# Side-chain replacements in a nanobody against a DUF6455 protein

Target, a DUF6455 domain-containing protein from Rhodobacterales: MTTPVPQREKMRRHTALFDDMAHRVGVDLQDSAISGALTMDEISHAVARCCGCDAPQHCAGLLRREVPMERPPNYCRNGDLLMRLKGDT

Starting nanobody, numbered sequentially along the chain: QVQLQESGGGLVQPGGSLRLSCAASGFTLDDNNMSWVRQAPGEGREWVSAIIAIVGFKYYADSVKGRFTIARDNVKNTLYLLMDSLKSDDTAVYYCAREKGNYFTLDSLDIWGQGTQVTVSS

Backbone model:
Amino acid sequence: MTTPVPQREKMRRHTALFDDMAHRVGVDLQDSAISGALTMDEISHAVARCCGCDAPQHCAGLLRREVPMERPPNYCRNGDLLMRLKGDT
Amino acid sequence: QVQLQESGGGLVQPGGSLRLSCAASGFTLDDNNMSWVRQAPGEGREWVSAIIAIVGFKYYADSVKGRFTIARDNVKNTLYLLMDSLKSDDTAVYYCAREKGNYFTLDSLDIWGQGTQVTVSS
Repeated sequence: MTTPVPQREKMRRHTALFDDMAHRVGVDLQDSAISGALTMDEISHAVARCCGCDAPQHCAGLLRREVPMERPPNYCRNGDLLMRLKGDT
Repeated sequence: QVQLQESGGGLVQPGGSLRLSCAASGFTLDDNNMSWVRQAPGEGREWVSAIIAIVGFKYYADSVKGRFTIARDNVKNTLYLLMDSLKSDDTAVYYCAREKGNYFTLDSLDIWGQGTQVTVSS
């Protein structure tokens, strides 16, 4: 099963956004995955949700400011996942 | 008839570098979670690194973090392990393997290569 090249590129760009947002709100995705709190399928699905985001430029702008955040912006489709992982630490 | 074939191992001095290759046939690497695992003489297997399908998140055991890099070439359908600053403790047979489960455990790896020997002499 092969994901089309344009979709793969979009997923890789949003991988960076998702990872950056996780770090900004205090979630280390590798630690979550190794501990068993986050599965490999959940990571792939989270990036796919991020690809459906309507505000990627706003998200990137927030992340460039390097200001601590307690939670993702309200539009973040991974907000619930990230808050769950943050609470599981 | 899926297969994995490692290559690129050898004898290297401490501080040296090696690039291991893992050629995949019968499936597309980019669509699969892939791992590197090593086994030192007289020891059990130790997970070294993984790369997540499509999205490409890379994970490393603490013992190799900062020194090893996992990479994937989708044109050649080949997985790599770039090893820098090698130490005698890195001496092992290195295997690439395909992940069938959802967790970083050795039990969830379903297809394994034959392995390639890395020897760091000191």

All structures and effects on binding were computed rather than measured, and may be mistaken.

## Mutant 1

The starting nanobody served as the template for Y to K at position 59, in CDR2. The mutant was far inferior by the score. Y59 had rested against target Q30, A33 and I43, whereas the lysine version could not be placed reliably. A flexible, charged chain was probably a poor substitute for a broad ring on this largely nonpolar patch.

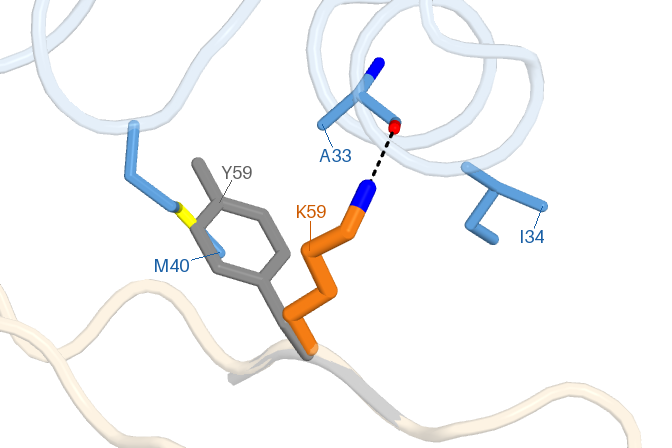
Y to K at position 59, with the old binder overlaid on the new pose: old side chain gray, new one orange, and target A33, I34 and M40 blue. The close-ups each come from a single predicted structure, whose polar contacts are dashed; a bond that most other predictions lack is treated as absent in the text.

## Mutant 2

The replacement V to L at position 55, in CDR2, proved far inferior to the template by the score. V55 had touched target M11 and V47 and made a backbone hydrogen bond to target T15. Leucine left the pose uncertain despite being similarly hydrophobic, which suggested limited room here.

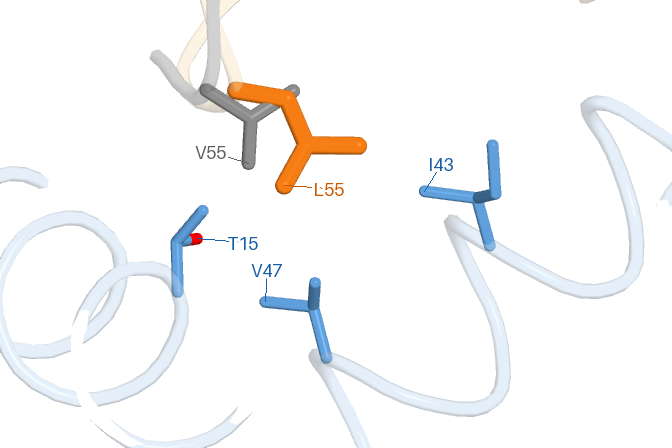
V to L at position 55 near target T15, I43 and V47, with the old binder overlaid on the new pose.

## Mutant 3

With Y to H at position 59, the nanobody was far inferior by the score. No dependable pose emerged. Histidine kept a ring, but one perhaps too small and polar to cover target Q30, A33 and I43 as the template's tyrosine had.

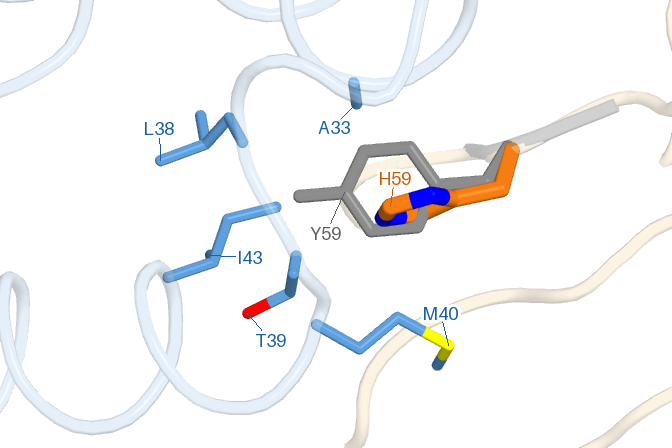
Y to H at position 59 near target A33, L38, T39, M40 and I43, with the old binder superimposed.

## Mutant 4

In CDR3, N to F at position 102 gave a mutant inferior by the score. N102 had lain against target T39 and D41, with hydrogen bonds to D41 and a backbone-to-backbone bond with target M40. The mutant's placement was unresolved. Phenylalanine's bulk and lack of a polar group probably suited this acidic spot poorly.

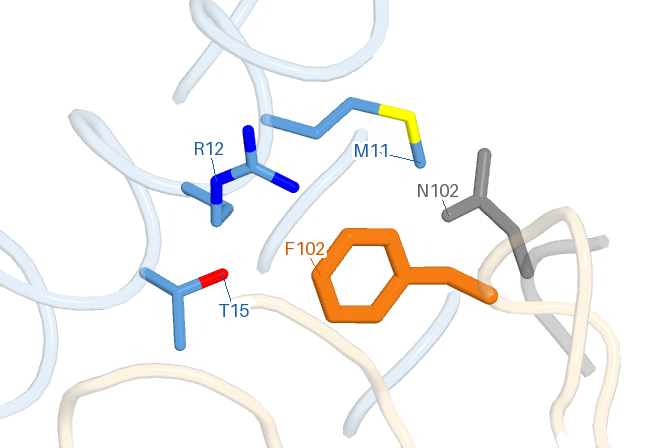
N to F at position 102 with target M11, R12 and T15, and the old binder superimposed.

## Mutant 5

Three replacements came together: I to T at position 52, Y to L at position 103 and F to K at position 104. By the score, the combination was inferior. In the template, I52 had touched target M40, Y103 had met target G36 and T39, and F104 had covered target A33, I34 and M40. The mutant had no trustworthy pose. A charge on that hydrophobic patch may have been costly, but no replacement was tested alone.

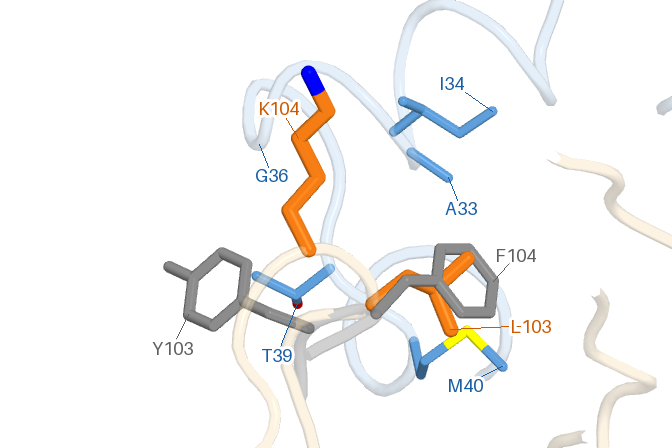
F to K at position 104 and Y to L at position 103, with target A33, I34, G36, T39 and M40.

## Mutant 6

The CDR2 replacement I to V at position 54 was superior by the score, and this mutant became the template. Valine kept isoleucine's contact with target R8 and its backbone hydrogen bond to target R12, and added contact with target T3. Nearby, binder I52 reached target I43. Removing one carbon may have let the loop settle more closely.

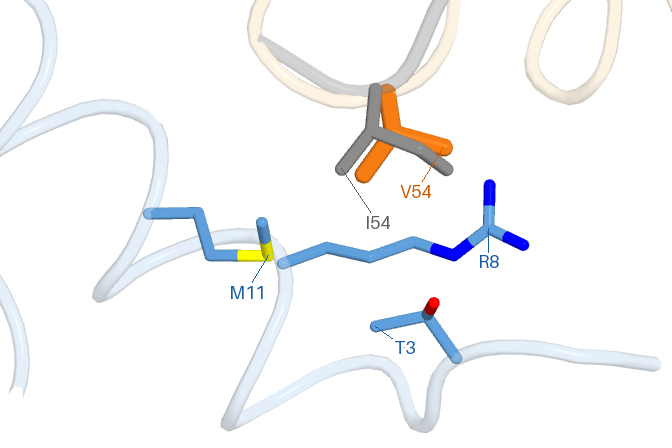
I to V at position 54, with target T3, R8 and M11.

## Mutant 7

Changing F to I at position 104, in CDR3, made the design far superior by the score. In the template, F104 had touched target A33 and M40. Isoleucine leaned on target I34 instead, and binder F57 gained contact with target Q30. A branched aliphatic chain may have fitted this nonpolar patch better than a ring, though the contacts did not explain the size of the gain. The new template carried V54 and I104.

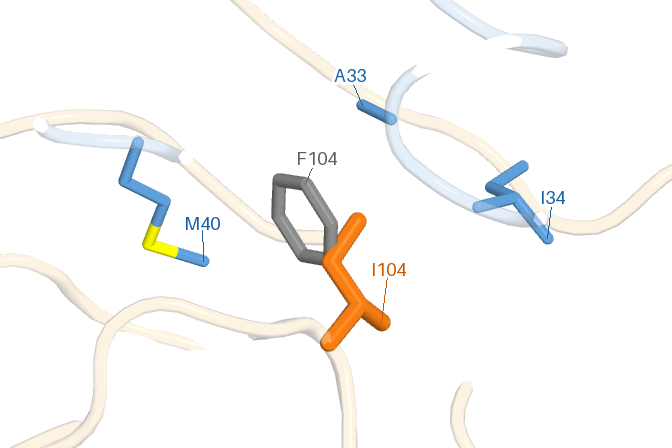
F to I at position 104, with target A33, I34 and M40.

## Mutant 8

This mutant combined V to Y at position 55, F to Y at position 57 and Y to L at position 103. It was far inferior by the score. V55 had sat against target M11 and V47, F57 against target T15, D19, L29, Q30 and I43, and Y103 against target G36 and T39. The new arrangement was too uncertain to read. Crowding at position 55 would fit mutant 2, but the other replacements could also have contributed.

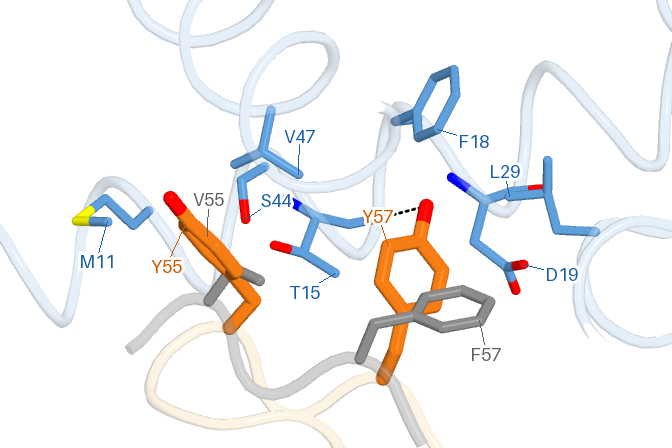
F to Y at position 57 and V to Y at position 55, with target M11, T15, F18, D19, L29, S44 and V47.

## Mutant 9

In CDR1, N to I at position 33 came out far inferior by the score. N33 had touched target M40, and the mutant found no reliable position on the target. Although methionine is hydrophobic, a greasier partner did not help. Asparagine's shape or polarity may have supported the surrounding binder loops.

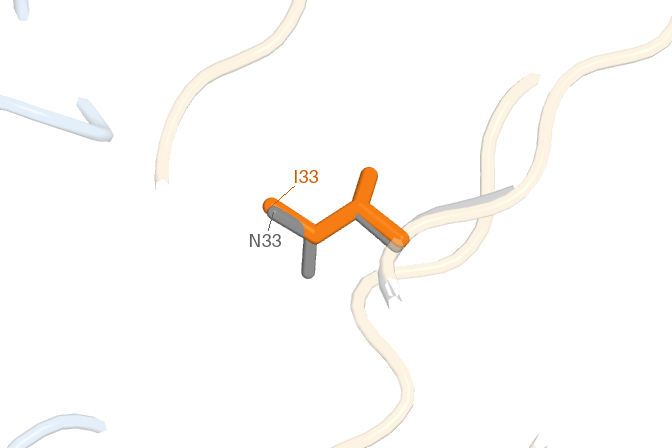
N to I at position 33, with the old binder superimposed and no target residue close enough to draw.

## Mutant 10

The replacements were I to N at position 52, E to M at position 99 and D to S at position 107. Together they were superior by the score, and all three entered the template.

I52 had made only nonpolar contact with target M40 and I43. N52 still touched M40, but also formed hydrogen bonds to its backbone and to target S44. M99 lay against M40 as E99 had, and position 107 had no lasting target contact in either form. Binder Y59 and I104 also reached M40 and binder V55 reached S44, while binder N102 lost its bond to the backbone of target D41. The new hydrogen bonds were a plausible source of the gain, but so was removing two negative charges.

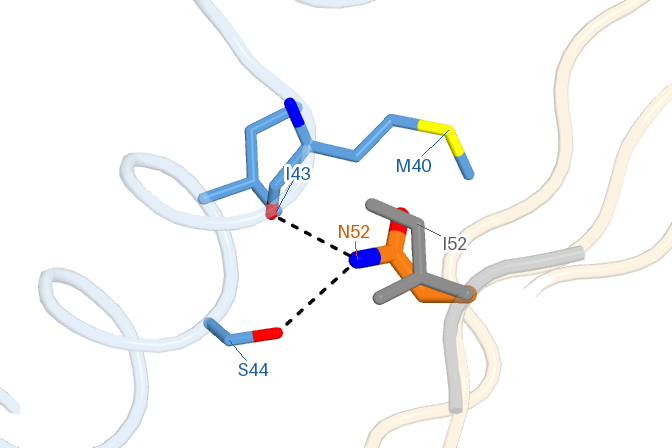
I to N at position 52, with target M40, I43 and S44.

## Mutant 11

With N to S at position 102, the mutant was about level with the template by the score and was not carried forward. Serine kept the backbone bond with target M40 and the contact with target D41. It lost asparagine's hydrogen bond to D41, but binder N33 formed one, perhaps compensating. Alongside mutant 4, this suggested that a small, neutral polar residue was enough here.

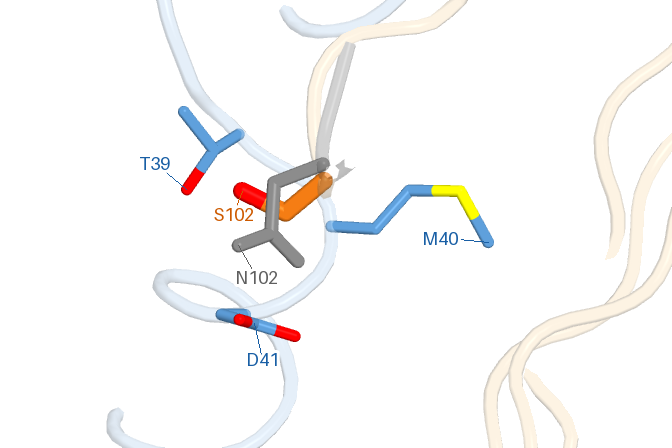
N to S at position 102, with target T39, M40 and D41.

## Mutant 12

The CDR2 replacement K to S at position 58 was far inferior by the score. Both residues only grazed target Q30, so local contacts did not explain the drop. Farther away, the salt bridges from binder D30 to target R12 and from binder D31 to target R8 disappeared, as did binder V54's contact with R8. The replacement may have altered how the loops sat.

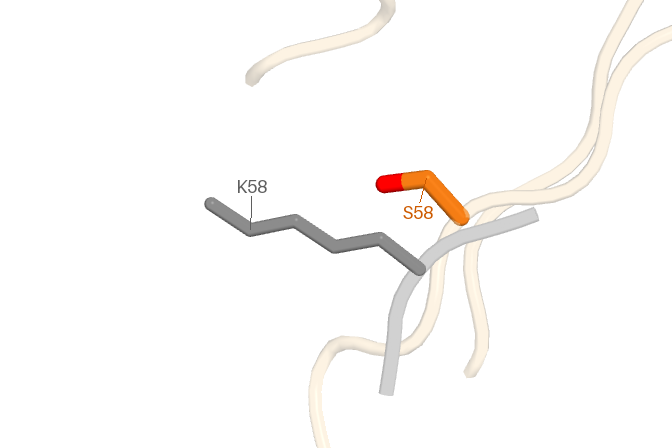
K to S at position 58, with no target residue close enough to draw.

## Mutant 13

Here V to G at position 55 accompanied F to E at position 57 and N to D at position 102. By the score, the result was far inferior to the template. No convincing pose was found. The nonpolar side chains that had met target M11, V47, L29 and I43 were gone, and an acid replaced the binder residue that had bonded to target D41. Lost packing and charge repulsion were both plausible, but could not be separated.

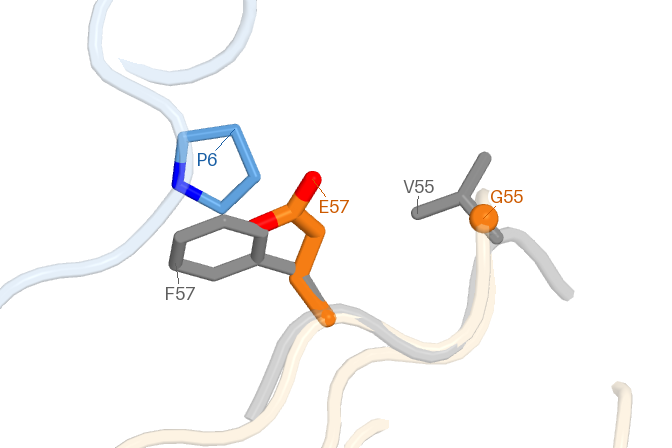
F to E at position 57 and V to G at position 55, with target P6 and the old binder superimposed.

## Mutant 14

Changing N to W at position 52 left the design far inferior by the score. Tryptophan still touched target M40 and bonded to target S44, but lacked asparagine's bond to the M40 backbone. Binder V55 also lost its backbone bond to target T15 and its contacts with target S44 and V47. The large ring probably displaced that part of CDR2.

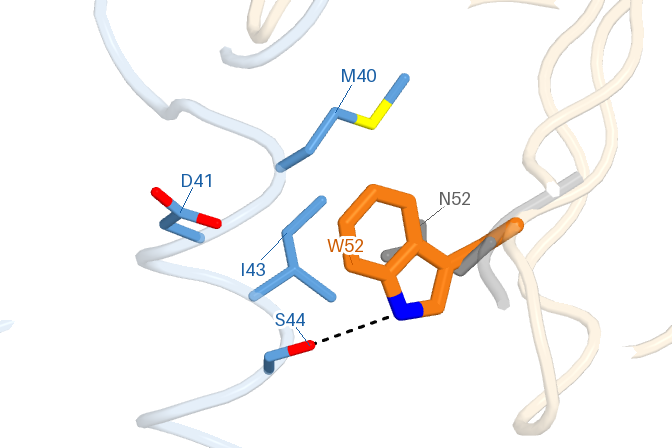
N to W at position 52, with target M40, D41, I43 and S44.

## Mutant 15

A mutant with I to D at position 51, in CDR2, was inferior by the score. Neither residue had more than marginal contact with target M40. Yet the same links to target R8 and R12 vanished as in mutant 12. This position usually faces a nanobody's core, so a charge may have disturbed the loop's support.

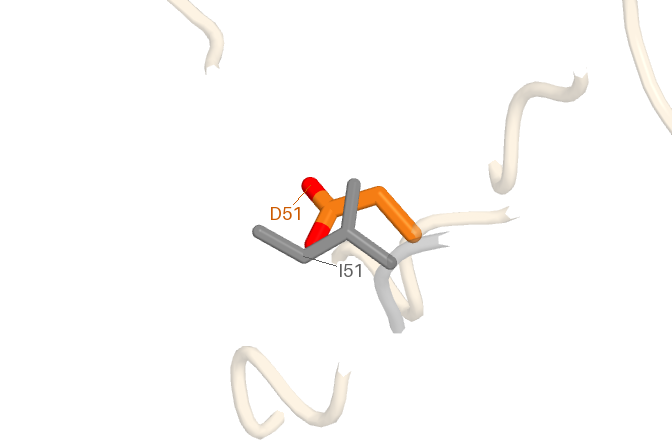
I to D at position 51, with no target residue near enough to show.

## Mutant 16

Combining V to A at position 54, G to N at position 101 and I to L at position 104 gave a design far inferior by the score. L104 retained the contacts with target A33, I34 and M40, and position 101 still had no steady partner. A54, however, lost valine's hold on target R8 and R12 and only brushed target M11 and S44. Salt bridges to both arginines also went, along with binder V55's bond to target T15. This pattern pointed toward position 54 without isolating it.

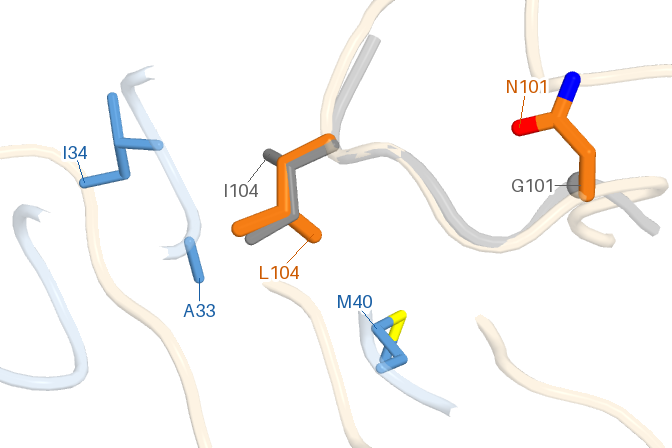
I to L at position 104 and G to N at position 101, with target A33, I34 and M40.

## Mutant 17

By the score, V to W at position 55 was far inferior to the template. Tryptophan touched target M11, T15, I43 and S44, but gave up valine's contact with target V47 and its backbone bond to T15. Binder N52 lost its interactions with target M40 and S44. As with leucine, the site seemed unable to take a larger side chain without disruption.

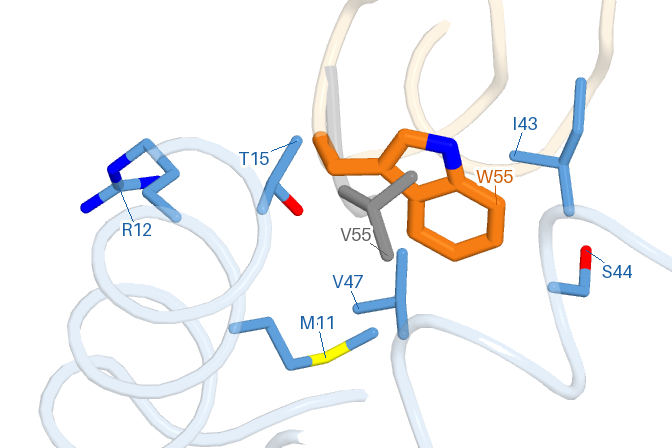
V to W at position 55, with target M11, R12, T15, I43, S44 and V47.

## Mutant 18

The replacement N to L at position 52 turned out far inferior by the score. Leucine rested on target M40 and I43 but could not make asparagine's hydrogen bonds. Binder V55, Y59 and I104 lost contact with target S44, Q30 and M40, respectively. Because leucine and asparagine are similar in size, the result suggested that polarity mattered here as well as fit.

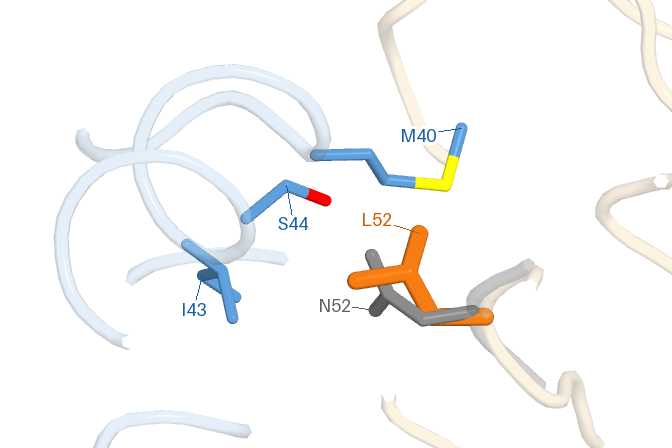
N to L at position 52, with target M40, I43 and S44.

## Mutant 19

This mutant carried T to R at position 28, D to G at position 30 and I to P at position 104. It was inferior by the score. Proline kept the contacts with target A33, I34 and M40, and position 28 had no stable target contact before or after. G30 lacked aspartate's salt bridges to target R8 and R12, and binder D31 and V54 also lost their links to that pair. A less negative CDR1 probably suited the arginines poorly, although proline could also have strained CDR3.

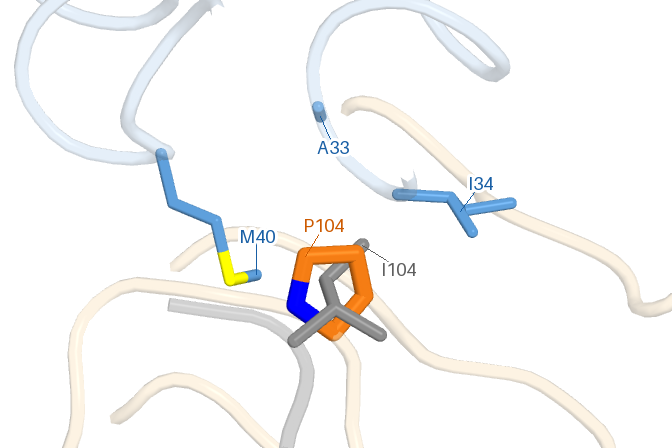
I to P at position 104, with target A33, I34 and M40.

## The best design

Mutant 10 was the best overall, and far superior to the starting nanobody by the score. It carried N52, V54, M99, I104 and S107, and its interface was predicted with confidence.

Final sequence: QVQLQESGGGLVQPGGSLRLSCAASGFTLDDNNMSWVRQAPGEGREWVSAINAVVGFKYYADSVKGRFTIARDNVKNTLYLLMDSLKSDDTAVYYCARMKGNYITLSSLDIWGQGTQVTVSS

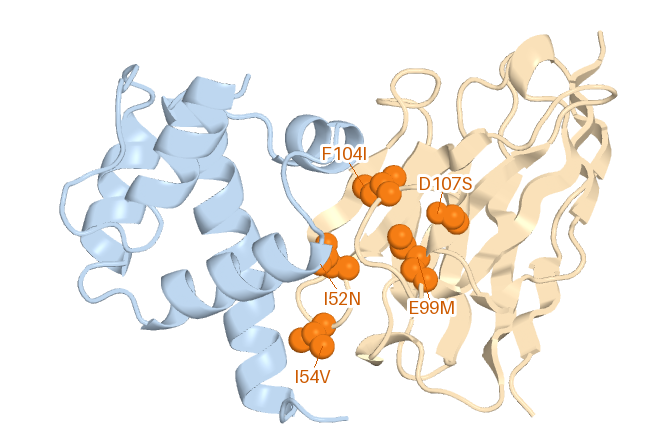
The whole final complex, with the target pale blue, the binder pale orange and side chains that differ from the start as orange spheres.

## What this target wants from a binder

The predictions favored a closely fitted CDR2. Position 52 did best as asparagine, compact and able to bond to target S44 and the M40 backbone. Valines suited positions 54 and 55, against target R8, M11 and V47. Binder F57 and Y59 laid aromatic rings over the surface around target Q30 and I43, although F57 was never replaced alone.

In CDR3, they favored a small, neutral polar residue at position 102 beside target D41, and isoleucine at position 104 on target A33, I34 and M40. Binder Y103 covered target G36 and T39, while binder N33 and M99 helped surround M40. In CDR1, the binder's acidic D30 and D31 complemented the basic patch formed by target R8 and R12.

The predictions argued against enlarging binder position 55, putting leucine or tryptophan at 52, using lysine or histidine at 59, and making 33 or 102 hydrophobic. They also favored keeping binder I51 and K58, which hardly met the target but whose replacement cost modelled contacts elsewhere.